The target was a bacterial DUF4440 domain-containing protein: MQQPEAPPRTSPQTRSAMLPEEDFLAAEEALRRAMLSSDVAALDALLSDDLLFVSHTGRVLDKESDLESHRSGALRLTRVDFTDTHFRYLSAGAVVVVHAALSGEFQGTRFEGNFRYTRVWQVVDNAPQVVAAQCTAVG

The starting design was an 80-residue minibinder: SNLTAREKALQLLMADPAIAQLMGRLADGEGVDEDDAYEDFKRALREKYPDATEDEVREGFYFVLDMFREYIFSAFELAN

Predicted structure:
């Protein structure tokens, strides 16, 4: 009995789950704008309900915690700049790494910081959603 | 710098994850001695802001501690 051949690598029906790099970068820009404007509806659409986020303090947070920070008004960002972007495909999504320069107010007290974010984007219904993310502070 | 005490404290937490973790553990009652945490906070704050007065250290420390105790500090953790 012959070993079955591997399926073709480029079936037309499976390419819809592998979005072009530009779609993930557009999702990153949509996320940046949503953070800057505290657009909870846009954040809700861009974040998976199963989101796991590891903050710069090492704590594991979920989507509702992120949405509540914006919804409550405790956090107001006044600068969100993504630079130095690195991209890698996964079989059904992508990993994006950016430098983020952030400024804002927490309960009326100003802060600023620089962070390195790693985000894992999955594809759901032909649209990117963040399913996992982590950030660390950079000098 | 002309930062307020609270601004200095937040900037310290942005720059020093170990202090942020210490303050979070203190707020959660996880076996952290408050006097020891205060001294660690003071040392780290003055390393970053050598001109921090004792009043600024105290104000910053209790601002951060109250922030973590109110369970709204996830906003500070910059999720996304």
């Amino acid at each position: 009995m012959q070993q079955p051949e591997a399926p073709p690598r480029t079936s037309p029906q499976t390419r819809s789950a592998m979005l072009p790099e530009e779609d993930f970068l557009a999702a990153e820009e949509a996320l940046r704008r949503a953070m800057l404007s505290s657009d909870v509806a846009a954040l809700d659409a861009l974040l998976s309900d199963d989101l796991l986020f590891v903050s710069h303090t090492g704590r594991v947070l979920d989507k509702e915690s992120d949405l509540e920070s914006h919804r409550s008004g405790a956090l107001r960002l006044t600068r969100v700049d993504f630079t130095d972007t690195h991209f890698r495909y996964l079989s059904a999504g992508a990993v994006v790494v950016v430098h983020a320069a952030l400024s804002g107010e927490f309960q009326g007290t100003r802060f600023e910081g620089n962070f390195r974010y790693t985000r894992v984007w999955q594809v759901v219904d032909n649209a990117p959603q963040v399913v996992a993310a982590q950030c660390t502070a950079v000098g | 710098s002309n930062l307020t005490a609270r601004e200095k404290a937040l900037q310290l937490l942005m720059a020093d994850p170990a202090i942020a973790q210490l303050m979070g553990r203190l707020a959660d009652g996880e076996g952290v001695d408050e006097d020891d945490a205060y001294e660690d906070f003071k040392r780290a704050l003055r390393e970053k802001y050598p001109d921090a007065t004792e009043d600024e250290v105290r104000e910053g420390f209790y601002f951060v501690l109250d922030m973590f105790r109110e369970y709204i500090f996830s906003a500070f953790e910059l999720a996304n």

The target's site combined a hydrophobic patch around F106, F111 and F115 with polar residues such as T57, R59, D66 and R110. The binder met it mainly through helices 1, 2 and 5 and its C-terminal tail. All structures and binding outcomes here were computed, not measured. Each design was compared with the baseline, the best sequence up to that point.

## Design 1: R6K

With R6K, the predicted verdict for binding was no change. Lysine rested against target T109 from helix 1 just as arginine had, and kept the positive charge. The baseline retained R6.

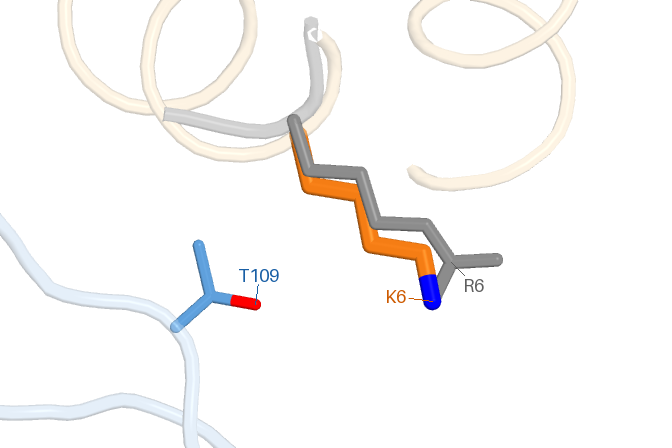
R6K beside target T109, with the old side chain in gray, the new one in orange and the target's residues in blue. These views use one predicted model apiece and draw its polar contacts as dashes; a bond that most other predictions lack is treated as absent in the text.

## Design 2: E7D

Introducing E7D lowered predicted binding sharply. In helix 1, E7 had touched target T109 and formed a salt bridge with target R110. Aspartate, one carbon shorter, may not have reached that partner, but the variant could not be placed reliably enough to tell.

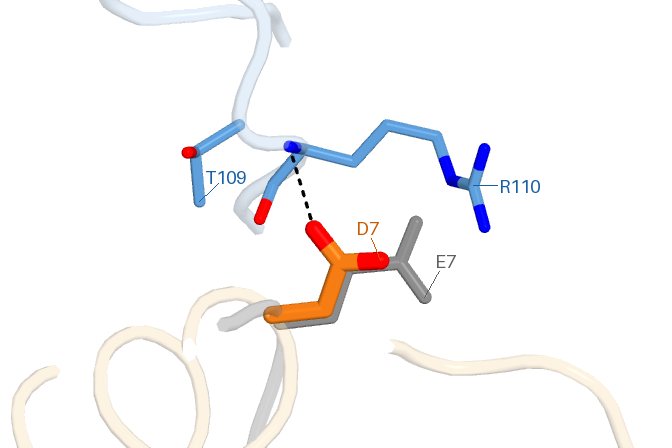
E7D near target T109 and R110.

## Design 3: Q11R and L78F

The Q11R and L78F variant's modelled grip was looser than before. Binder Q11 had hydrogen-bonded to the backbone of target E112, while the tail's L78 nestled among target L75, L102, F111 and F115. Either larger side chain might have fitted poorly, but no dependable structure emerged, and their effects could not be separated.

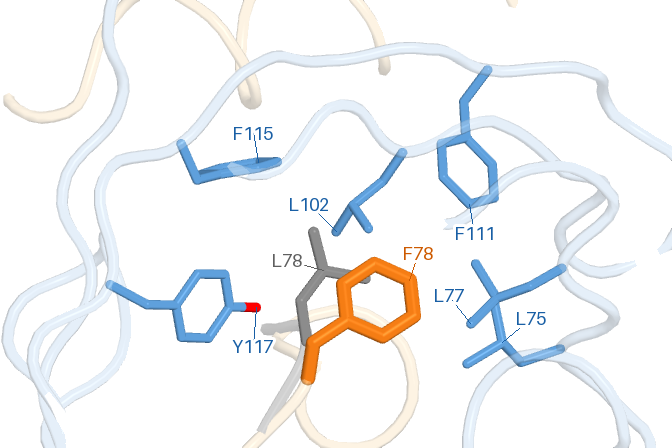
L78F among target L75, L102, F111, F115 and Y117.

## Design 4: M14R

Carrying M14R, the binder was predicted to be far weaker than the baseline. M14, in helix 1, had lain against target F111 and F115. The new geometry was uncertain, but pushing a charge into that greasy patch was plausibly costly.

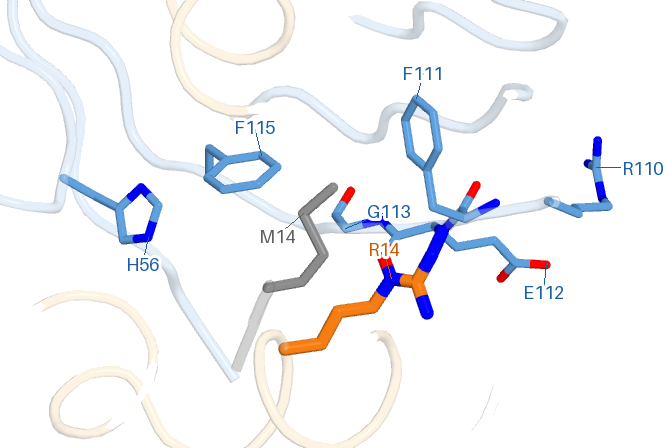
M14R near target H56, F111 and F115.

## Design 5: I72P and F73D

Against the baseline, I72P with F73D won on predicted binding. In helix 5, I72 had leaned on target F106 and Q107, whereas P72 made a backbone hydrogen bond to target R59. Binder position 73 only grazed the target before and after.

Elsewhere, binder L13 and Y71 gained hydrogen bonds to target H56 and Q107 respectively, and binder F63 reached target T109, while binder S74 and A75 lost some packing. Proline restricts the backbone and may have reseated this segment, though neither mutation was tried alone. Both entered the baseline.

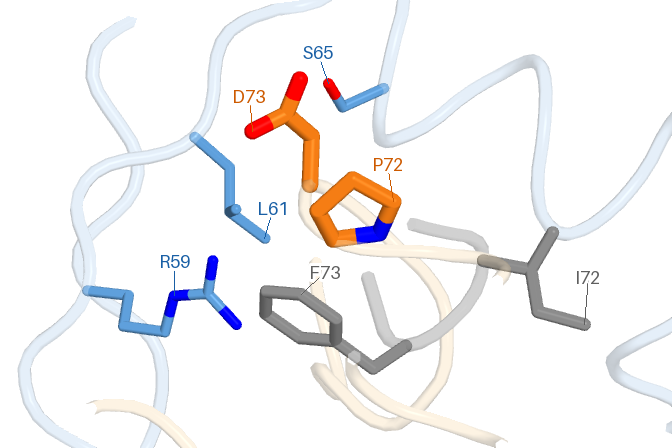
I72P and F73D near target R59, L61 and S65, with the old binder laid onto the new pose.

## Design 6: D28E

For D28E, the computed verdict was improved binding, and the mutation was kept. Yet D28 in helix 2 had formed a salt bridge with target R59, which the longer glutamate only brushed. Binder S74 gained packing against target E68, and binder Q21 lost its packing against target T57. These contacts did not explain the gain.

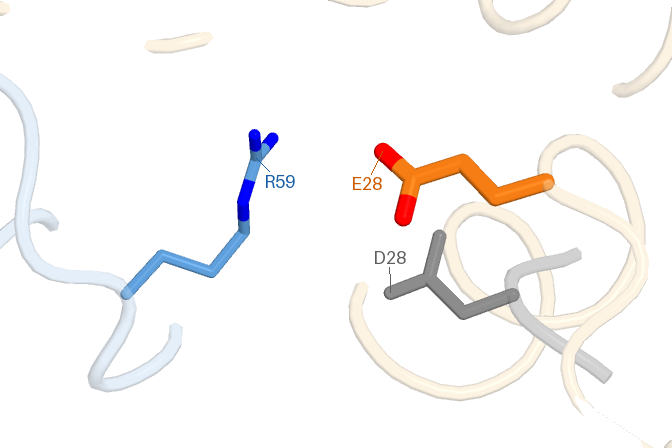
D28E beside target R59.

## Design 7: R6Y and A79H

Introducing R6Y and A79H reduced predicted binding. Binder Y6 still met target T109. In the tail, A79 had fitted against target F53 and D66. Histidine left the former for target L61 and S65, and added hydrogen bonds to target S65 and Y117. Its bulk may have offset those bonds, although the tyrosine could also have been responsible.

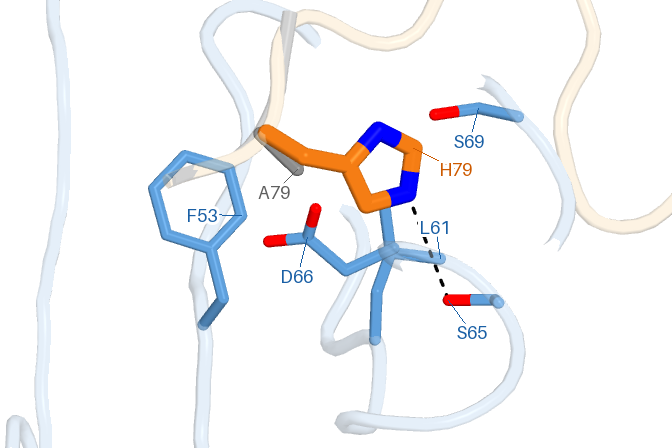
A79H among target F53, L61, S65 and D66.

## Design 8: E77L

The E77L variant's predicted grip was about as tight as before. In helix 5, E77 had made a hydrogen bond to target S55 and a salt bridge to target R59. Leucine gave up both and settled against target F53, L61 and D66, so packing apparently compensated. The baseline kept E77.

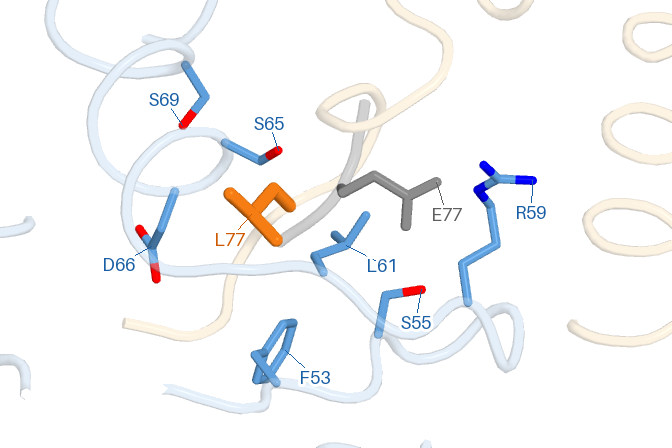
E77L among target F53, S55, R59, L61 and D66.

## Design 9: R6E and A79T

With R6E and A79T, the binder was expected to be weaker than the baseline. Binder E6 scarcely reached target T109. T79 in the tail left target F53 and hydrogen-bonded to target H70 and Y117, while binder Y71 lost packing against target A74 and F106. Either the charge reversal or the branched threonine could have been the cause.

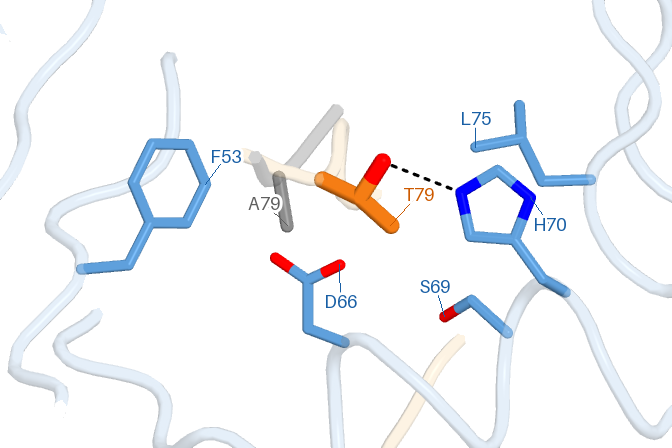
A79T among target F53, D66, H70 and L75.

## Design 10: E77N

E77N beat the baseline on predicted binding and was carried forward. Like leucine, asparagine surrendered the bonds to target S55 and R59 and lay against target F53 and L61, but it also hydrogen-bonded to target D66. Since leucine had only tied, a neutral side chain able to donate a bond to that carboxylate seemed the better match.

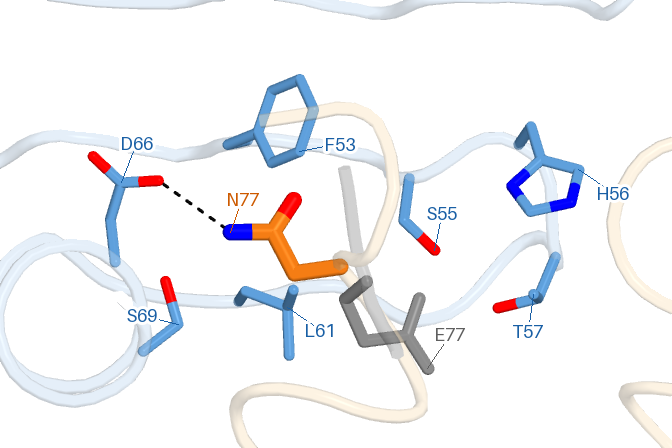
E77N among target F53, S55, L61 and D66.

## Design 11: L78V

With L78V, the modelled verdict was impaired binding. Both side chains touched target F111 from the tail, and V78 added a backbone hydrogen bond to target Y117, but binder N80 lost its backbone bond to target H70. The shorter valine may have filled the hydrophobic space less well and tugged the tail out of position.

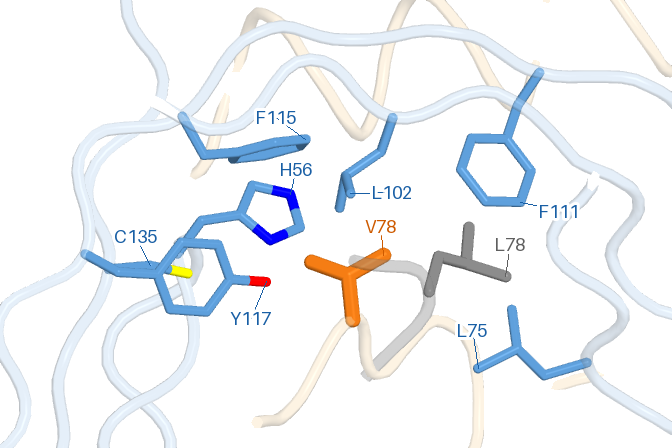
L78V among target L102, F111, F115 and Y117.

## Design 12: Y71H

Introducing Y71H lowered computed binding. From the loop before helix 5, Y71 had covered target A74, F106 and Q107, hydrogen-bonding to the last. Histidine kept only the packing against target Q107, suggesting that its smaller ring could not span this surface.

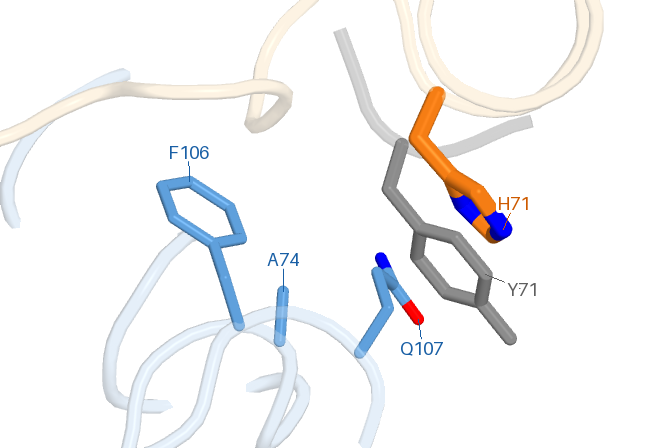
Y71H beside target A74, F106 and Q107.

## Design 13: L10Y and Q11L

The L10Y and Q11L variant's predicted grip was far looser. In helix 1, Y10 kept leucine's contacts with target T109 and F111 and added target F106. Binder L11 lay against target F111 and E112 but could not replace glutamine's hydrogen bond to the target backbone. That loss was one suspect, and tyrosine's bulk another.

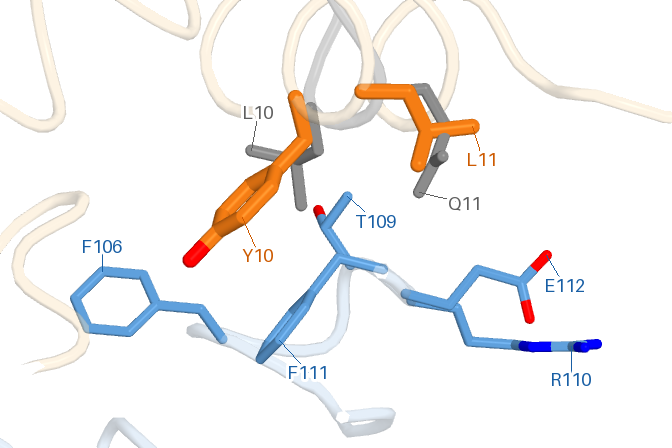
L10Y and Q11L near target F106, T109, F111 and E112.

## Design 14: R6K and S74T

Carrying R6K and S74T, the binder was predicted to be stronger, and both mutations joined the baseline. Binder K6 stayed against target T109. In helix 5, T74 kept serine's contact with target F106, reached target L75 and hydrogen-bonded to the backbone of target S69. Threonine's pairing of methyl and hydroxyl groups was the likelier source of the gain, since R6K alone had tied, albeit on an earlier baseline.

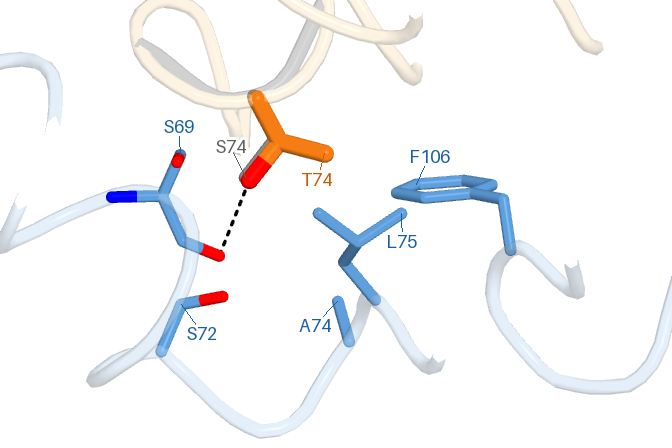
S74T among target S69, L75 and F106.

## Design 15: Q11L

Against the baseline, Q11L lost heavily on predicted binding. Glutamine had pressed against target F111 and E112 and bonded to the latter's backbone, while leucine hardly touched either. The binder shifted, and its L13 and Q21 lost their hydrogen bonds to target H56 and T57. The amide thus appeared to anchor helix 1, and its removal could have accounted for design 13 as well.

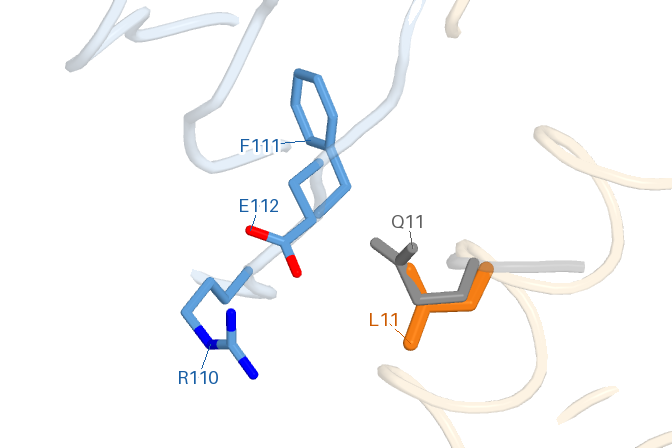
Q11L beside target R110, F111 and E112.

## Design 16: P17I and Q21S

For P17I with Q21S, the predicted verdict was severely impaired binding. In helix 2, position 17 only skimmed the target either way. Binder Q21 had rested on target T57 and hydrogen-bonded to its backbone, whereas serine made no lasting contact. Serine was probably too short, though removing proline might also have altered the helix. Neither mutation was kept.

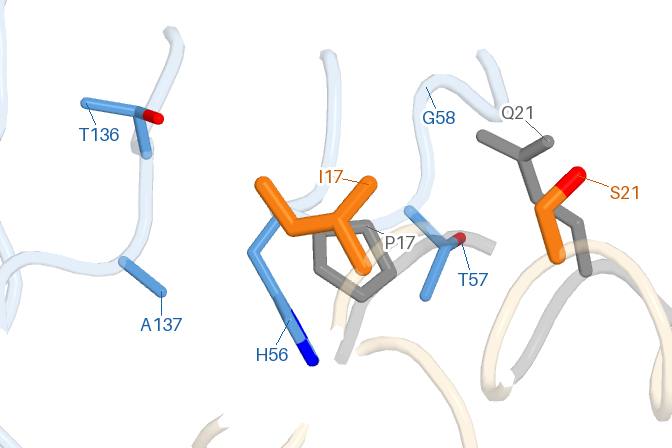
P17I and Q21S near target H56, T57 and G58.

## The final design

Design 14 was the best overall, with far better predicted binding than the start and a confidently modelled interface. It carried R6K, D28E, I72P, F73D, S74T and E77N.

Its sequence was: SNLTAKEKALQLLMADPAIAQLMGRLAEGEGVDEDDAYEDFKRALREKYPDATEDEVREGFYFVLDMFREYPDTAFNLAN

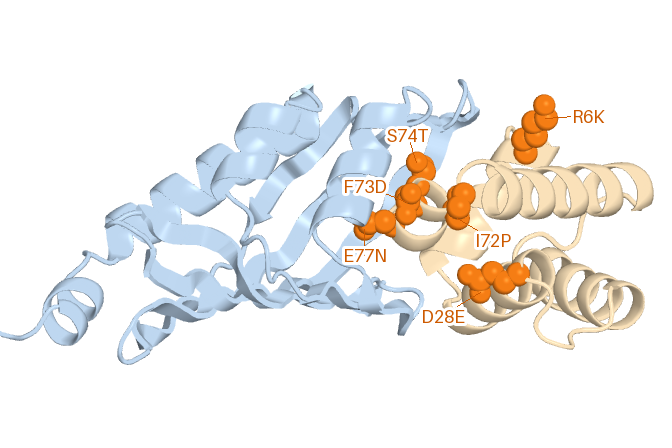
The final complex, with the target in pale blue, the binder in pale orange and the side chains that differ from the start as orange spheres.

## What this target wants

Along binder helix 1, the predictions favored hydrophobic L10 and M14 against target F111, a glutamate at position 7 long enough to reach target R110, and Q11 bonded to the backbone of target E112. In the final model, helix 2 contributed Q21, bonded to the backbone of target T57, and E28, which there did form a salt bridge with target R59.

Toward the binder's C-terminus, they favored tyrosine at 71, the P72 and D73 pair, threonine at 74 against target L75 and F106, a neutral hydrogen-bond donor at 77 for target D66, and leucine over valine at 78.

The changes to avoid were shortening binder E7 or Y71, putting a charge at M14 and removing the amide of Q11. Shortening binder Q21 or enlarging A79 also looked unfavorable, though these were only tried alongside other mutations. Binder position 6 accepted arginine or lysine.